Q: What chemical problem does this site on the ribonuclease P protein component pose?

A: It mixes exposed hydrophobic side chains with arginines and lysines, so a binder must cover greasy surface while accommodating positive charge.

Q: Here is the target: MKRLKQRADFLAAAAGHRAPAGGFVLQARDRHEDGPVRVGFTCSKKVGNSVERNRVRRRLREVVRLSPPEAMRRGFDYVLIGRTTALQMPFDRLVEDFGRALRRVHASRPDPKSQSVNAGGTPNTTPHRGAK

And here is the starting design, a helical minibinder of 79 residues: SYEALMASAEKAIKKNIAKIASLESTAELIAFLKEVLKKYESINNMTDEQWEEFQDVLVEKSDELVDQDLRQGRARANQ

Backbone model:
Amino acid sequence: MKRLKQRADFLAAAAGHRAPAGGFVLQARDRHEDGPVRVGFTCSKKVGNSVERNRVRRRLREVVRLSPPEAMRRGFDYVLIGRTTALQMPFDRLVEDFGRALRRVHASRPDPKSQSVNAGGTPNTTPHRGAK
Amino acid sequence: SYEALMASAEKAIKKNIAKIASLESTAELIAFLKEVLKKYESINNMTDEQWEEFQDVLVEKSDELVDQDLRQGRARANQ
Repeated sequence: MKRLKQRADFLAAAAGHRAPAGGFVLQARDRHEDGPVRVGFTCSKKVGNSVERNRVRRRLREVVRLSPPEAMRRGFDYVLIGRTTALQMPFDRLVEDFGRALRRVHASRPDPKSQSVNAGGTPNTTPHRGAK
Repeated sequence: SYEALMASAEKAIKKNIAKIASLESTAELIAFLKEVLKKYESINNMTDEQWEEFQDVLVEKSDELVDQDLRQGRARANQ
């Protein structure tokens, strides 16, 4: 998992899928390529001063670190936009909301790999189609 | 001149911020963002303060439109 750093990548995520949660808004963007999950963190000035915004970013980084890595999809960028409520929201609640938000952003565009039918105990084979 | 280039860049940022305020749907917001992305130089030429202001305005509009979409979806489901 890598950190999202470029301004253009943050804008591209904002043009993707979104799901509001209690302490943040989750944005998700399919890069349409193989690669690691990339995660970015932003926080509007409405959250507070720089100390408060840094605290929210730290809490949200920890939420992502503690979440099951399989909940995020390879080749995707995610951005968490911190809200004021994330300053004091119970940490377990933030983790729970992140899992729910991930399910929501992926429900509107199902992962092709997750559409493989496993009924009847079929082996988990994933043909990798290289784009040319 | 340097002053002309800085004034033009500031005018362009103010124009983009005003455009965001006029957006009325998530589809319009997404189309606007895709147009901004075609202009990588305008993104990279922002000062850190301009970038933060642009992002703040963008986040607020996005939240507004998410709430609007939820209300419209709920009203349609009740028909």

What kind of evidence is there?

A: All structures and binding outcomes here are computational estimates, and none has been measured.

Q: The first trial changes the binder's glutamine 55 to lysine and alanine 75 to arginine. What happens?

A: Both sit in helix 4, where Gln55 grazes the target's Phe10 and Thr42 and Ala75 has no lasting contact. The pair is predicted to improve binding and enters the working design. Lys55 only brushes Thr42 and Arg75 finds no partner, so the contacts neither explain the gain nor single out a substitution.

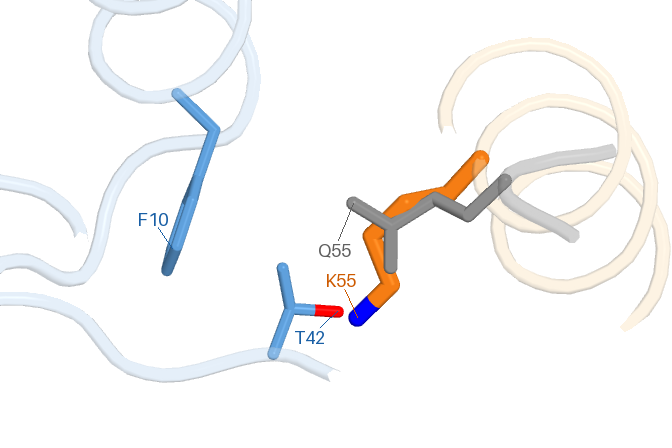
Glutamine 55 to lysine beside target Phe10 and Thr42, with the old side chain gray, the new one orange and target residues blue. Here and below, any dashes link polar atoms that lie close in one sampled model; some don't hold up in repeat predictions, and the text doesn't count them.

Q: What about leucine 37 to valine with glutamate 60 to tyrosine?

A: Leu37, in helix 2, rests against the target's Ala8, Leu11 and Ala12, while Glu60, in helix 4, skims its Lys45 and Lys46. This variant ranks lower and is dropped. Val37 reaches only Leu11, Tyr60 lies against Lys46, and binder Asp63 gains a salt bridge to that lysine. Lost packing and charge may contribute together, but their effects are not separated.

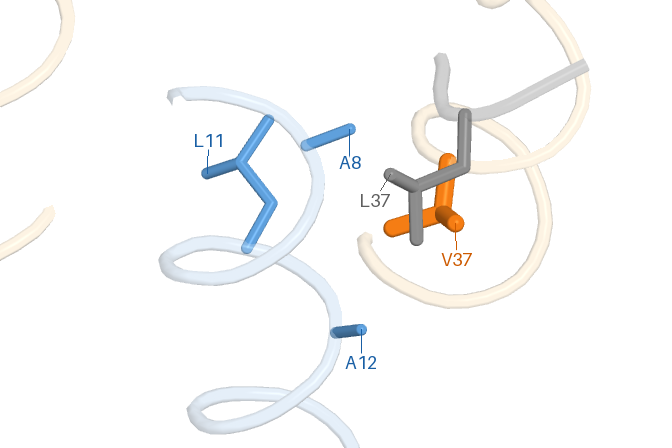
Leucine 37 to valine, with target Ala8, Leu11 and Ala12.

Q: And aspartate 63 to leucine?

A: Asp63, in helix 4, forms a salt bridge with target Arg83. The substitution is predicted to stabilize the complex and joins the working design. Leu63 nestles against the target's Val25, Ile81 and Arg83, suggesting that covering this hydrophobic patch is worth more than a charge pair from this position.

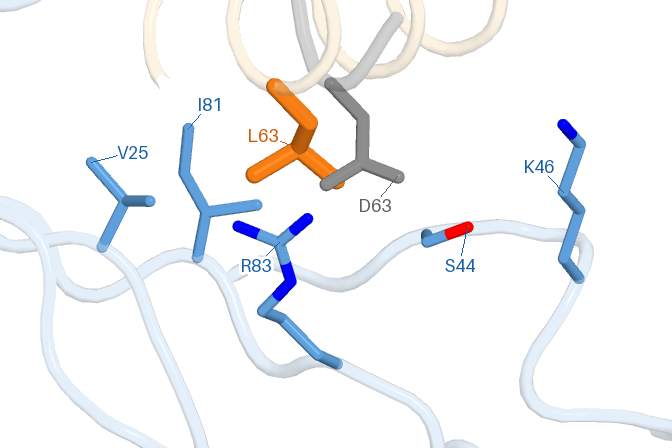
Aspartate 63 to leucine, with target Val25, Ile81 and Arg83.

Q: How does leucine 37 to threonine fare?

A: Leu37 spans the target's Ala8, Leu11 and Ala12. Threonine ranks about level, so leucine stays. Thr37 touches only Leu11, which implies that the alanine contacts are dispensable in this working design.

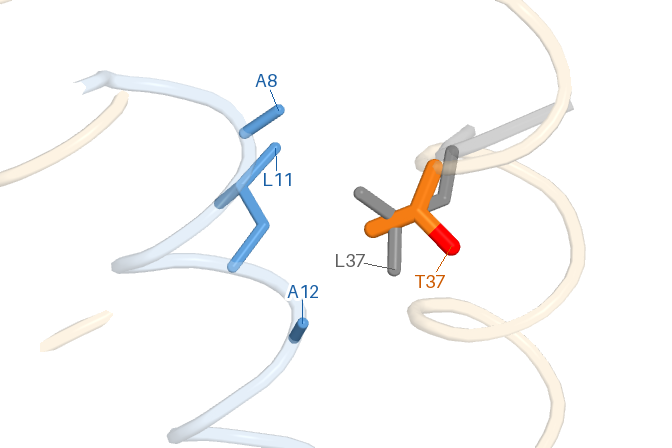
Leucine 37 to threonine, with target Ala8, Leu11 and Ala12.

Q: What does serine 62 to glutamine do?

A: From helix 4, Ser62 lightly touches target Gln27 and Ile81. Predicted binding hardly changes, and serine remains. Gln62 also reaches target Ala14, but all its contacts are glancing, probably too faint to matter.

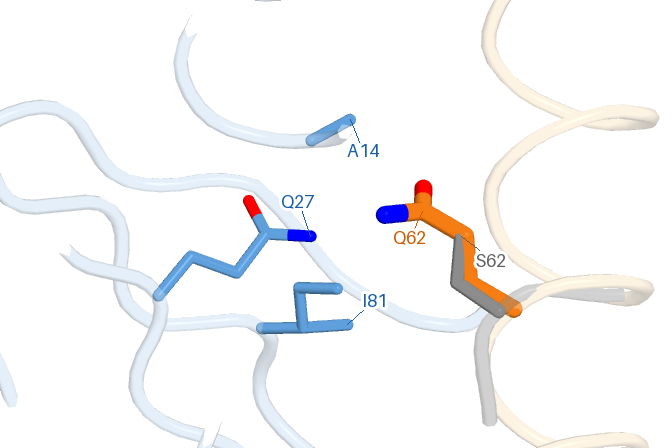
Serine 62 to glutamine, with target Ala14, Gln27 and Ile81.

Q: And serine 8 to alanine with aspartate 48 to glutamate?

A: The binder's Ser8, in helix 1, has no persistent target contact, while Asp48, in helix 4, forms a salt bridge to target Arg7. The pair is computed to be neutral and is left out. Binder Ala8 is also unengaged, and Glu48 merely grazes Arg7, so that bridge may not be essential.

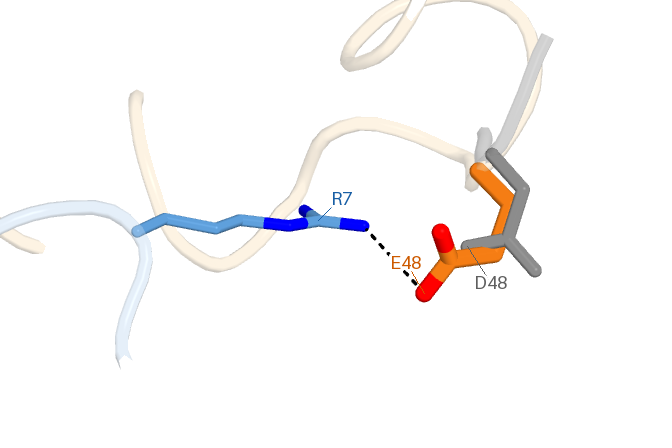
Aspartate 48 to glutamate, with target Arg7.

Q: What about glutamate 60 to aspartate with serine 62 to glutamine?

A: In the working design, Glu60 lies along target Ser44 and Lys46, hydrogen-bonding to Ser44 and the Lys45 backbone and forming a salt bridge with Lys46. Ser62 brushes target Gln27 and Ile81. The ranking is essentially unchanged, and neither substitution is kept. The shorter Asp60 retains only the Ser44 bond, while Gln62 settles against Ile81. The contacts do not show why the losses are tolerated.

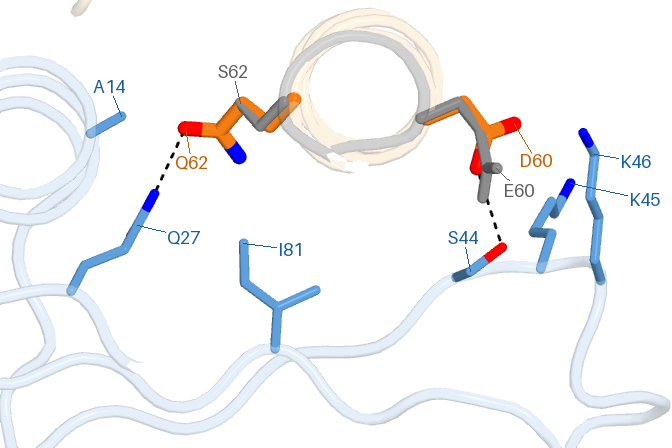
Glutamate 60 to aspartate and serine 62 to glutamine, with target Gln27, Ser44, Lys45, Lys46 and Ile81.

Q: And aspartate 48 to glutamate alone?

A: Asp48 pairs with target Arg7. The variant scores alongside the working design and is not adopted. Here Glu48 preserves the salt bridge, so either acid can apparently reach the flexible arginine.

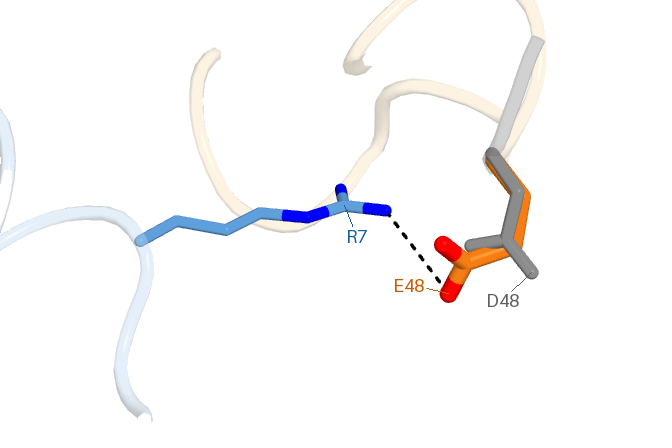
Aspartate 48 to glutamate, beside target Arg7.

Q: What about glutamate 60 to aspartate by itself?

A: Glu60 engages target Ser44, Lys45 and Lys46. Shortening it is predicted to make little difference, and glutamate stays. Asp60 again holds only Ser44, suggesting that the lysine contacts add little net stability, perhaps because water competes for them.

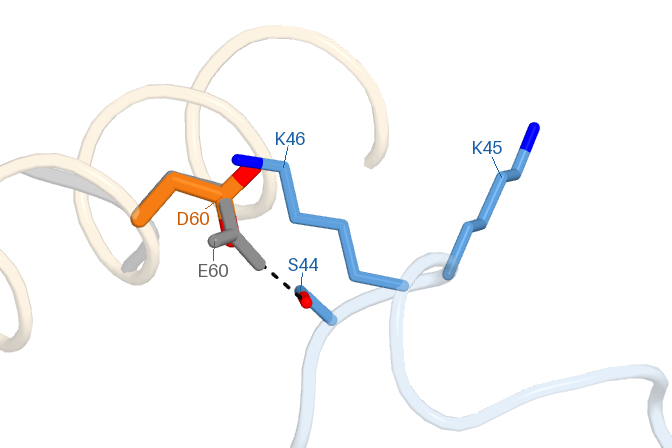
Glutamate 60 to aspartate, with target Ser44, Lys45 and Lys46.

Q: How does arginine 74 to alanine compare?

A: Arg74, late in helix 4, has no stable hold on the target. The designs rank about equally, so arginine is retained. Ala74 has no partner either, which likely accounts for the tie.

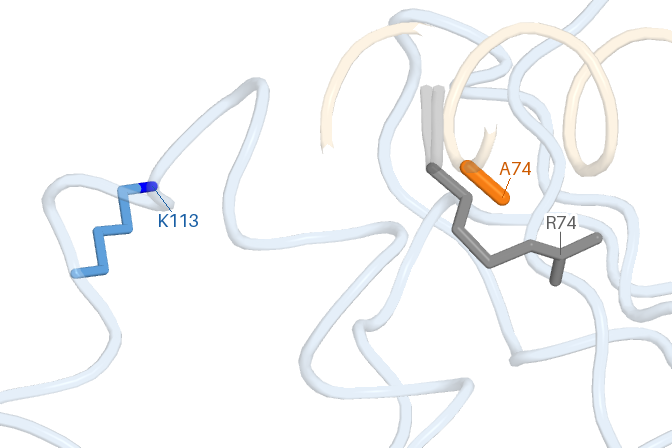
Arginine 74 to alanine, with target Lys113.

Q: And tyrosine 2 to histidine?

A: Tyr2 sits in helix 1, away from the interface. The computed effect is negligible, and tyrosine remains. His2 is presumably also too distant to contribute.

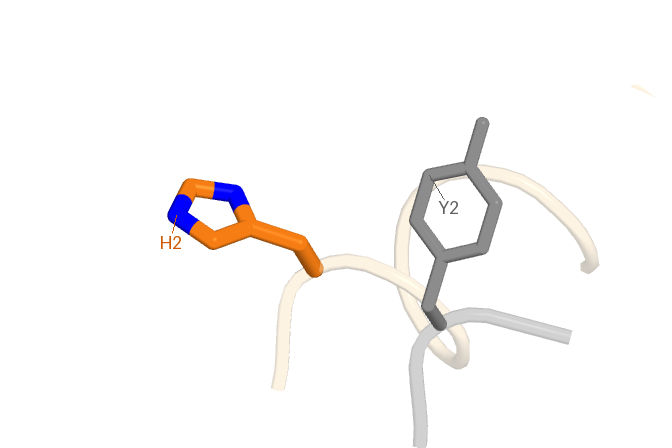
Tyrosine 2 to histidine, with the old binder overlaid on the new pose.

Q: What follows from glutamate 60 to glutamine?

A: Glu60 bonds to target Ser44 and the Lys45 backbone and pairs with Lys46. Predicted binding holds steady, and the working design stands. Gln60 leans on Lys46 and hydrogen-bonds to it, while binder Asp56 picks up the Lys45 backbone, possibly compensating.

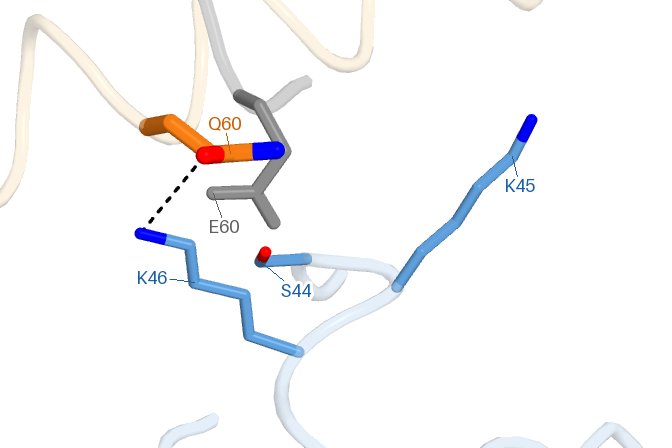
Glutamate 60 to glutamine, with target Ser44, Lys45 and Lys46.

Q: And phenylalanine 54 to tyrosine?

A: Phe54, in helix 4, presses against target Leu11. Tyrosine ranks much the same and is not kept. Its ring still covers Leu11, probably doing the same job. Binder Leu33 and Leu58 also reach Leu11, and binder Asn44 gains a backbone hydrogen bond to target Arg7, without evident benefit.

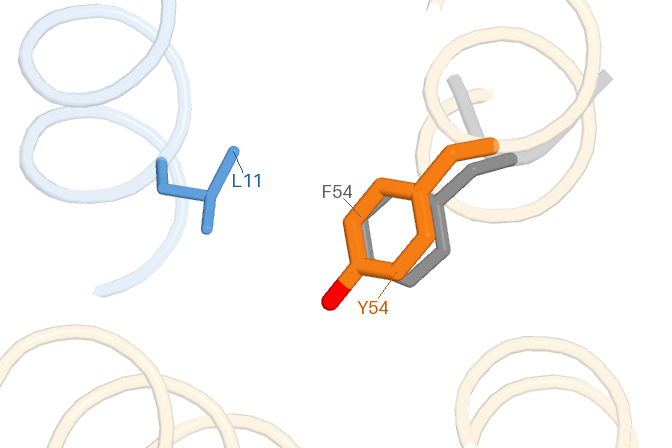
Phenylalanine 54 to tyrosine, with target Leu11.

Q: What about alanine 21 to lysine with valine 66 to isoleucine?

A: Ala21, in helix 1, lacks a regular contact, whereas Val66, in helix 4, covers target Arg18, Pro20 and Val25. The combination is computed to be neutral and is set aside. Lys21 stays free and Ile66 adds target Ala19, so valine may already cover enough of these strands.

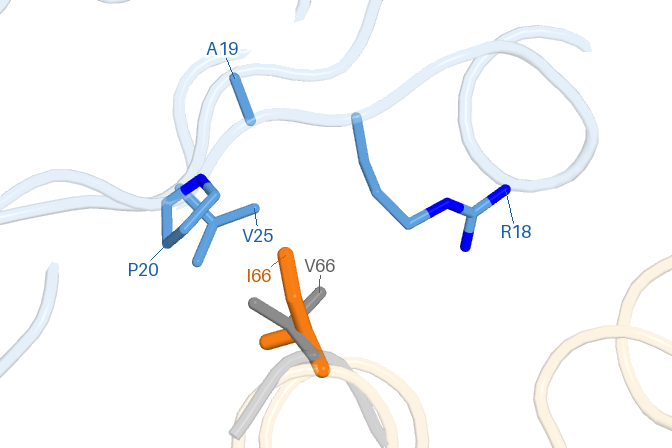
Valine 66 to isoleucine, with target Arg18, Ala19, Pro20 and Val25.

Q: And aspartate 56 to threonine with glutamate 60 to tyrosine?

A: These helix 4 acids form salt bridges to target Lys45 and Lys46 respectively, and Glu60 adds its hydrogen bonds. The ranking barely moves, and both acids stay. Thr56 rests on Lys45, Tyr60 on Lys46, and binder Ile43 gains contact with target Ala8. Packing may offset the lost polar bonds.

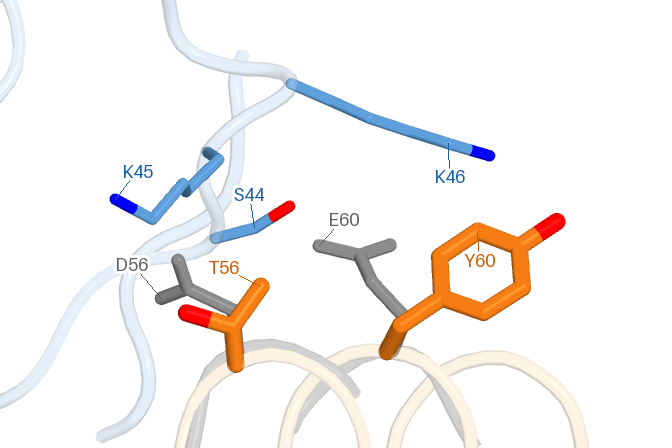
Aspartate 56 to threonine and glutamate 60 to tyrosine, with target Ser44, Lys45 and Lys46.

Q: How does isoleucine 43 to valine do?

A: Ile43, in helix 3, touches target Arg7 and Leu11 and makes a backbone hydrogen bond to Arg7. Valine scores on a par and is not adopted. Every contact survives, so isoleucine's extra carbon seems unnecessary.

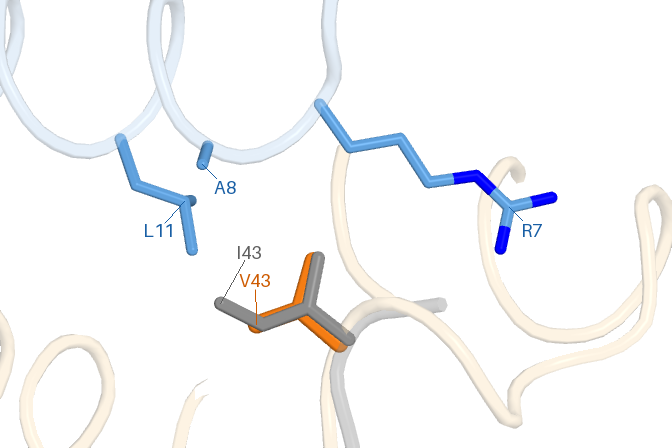
Isoleucine 43 to valine, with target Arg7, Ala8 and Leu11.

Q: And isoleucine 43 to leucine?

A: Ile43 starts from those same Arg7 and Leu11 contacts. No real change in binding is predicted, and isoleucine stays. Leu43 lies against target Ala8 and Leu11, and binder Leu58 also meets Leu11. The backbone bond persists, which may explain why side-chain shape matters little.

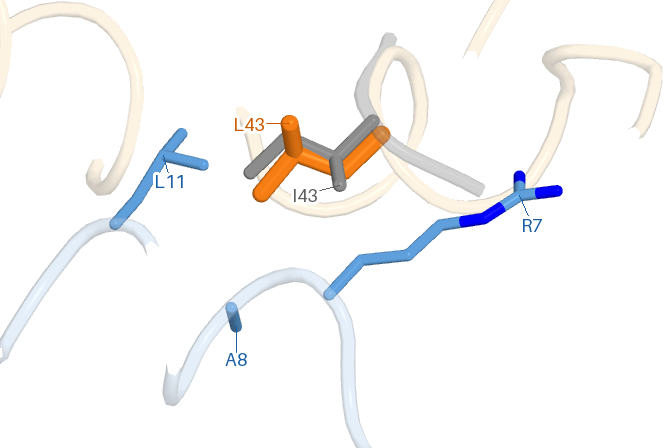
Isoleucine 43 to leucine, with target Arg7, Ala8 and Leu11.

Q: What about valine 36 to alanine?

A: Val36, in helix 2, only just reaches target Leu11. The variant ranks about even and is not carried forward. Ala36 loses that contact, which probably contributes little.

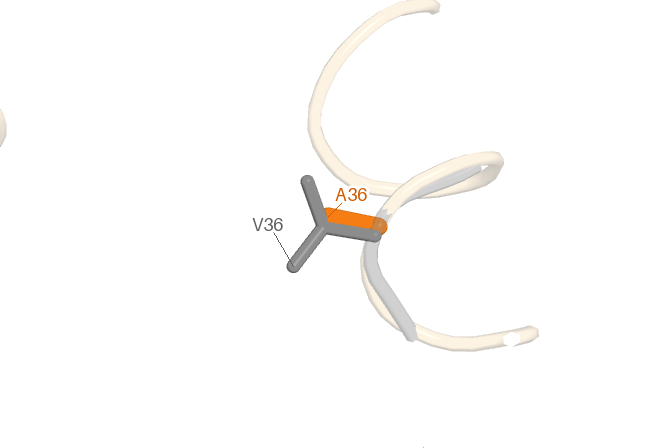
Valine 36 to alanine, with the old binder overlaid on the new pose.

Q: Which design is best overall?

A: The one combining glutamine 55 to lysine, aspartate 63 to leucine and alanine 75 to arginine. It ranks higher than the start, and its interface is confidently predicted.

Its sequence is: SYEALMASAEKAIKKNIAKIASLESTAELIAFLKEVLKKYESINNMTDEQWEEFKDVLVEKSLELVDQDLRQGRRRANQ

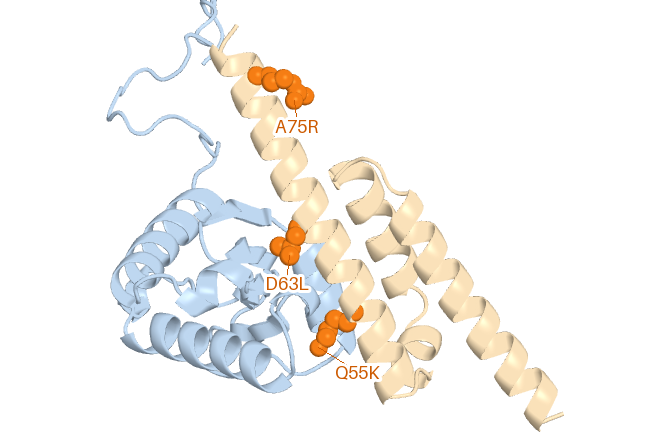
The final complex, with the target pale blue, the binder pale orange and side chains that differ from the start as orange spheres.

Q: So what does this target want from a binder?

A: The predictions favor hydrophobic coverage bordered by polar contacts. The clearest preference is leucine over aspartate at binder position 63, against target Val25 and Ile81, with binder Val66 alongside and Asp67 pairing with target Arg83. Binder Lys55 and Arg75 are favored as a pair, for unclear reasons.

The binder's Ile30, Leu33, Leu37, Tyr40, Ile43, Trp51 and Phe54 cover the target helix around Leu11 with aliphatic and aromatic side chains, and modest changes at 43 and 54 are tolerated. Backbone bonds from binder Ile43 and Met46 hold target Arg7. Acids at binder positions 48, 56 and 60 meet target Arg7, Lys45 and Lys46, although none of these salt bridges appears indispensable.

The predictions argue against combining valine at 37 with tyrosine at 60, at least alongside Asp63, and against keeping an acid for its salt bridge where a leucine can cover hydrophobic surface.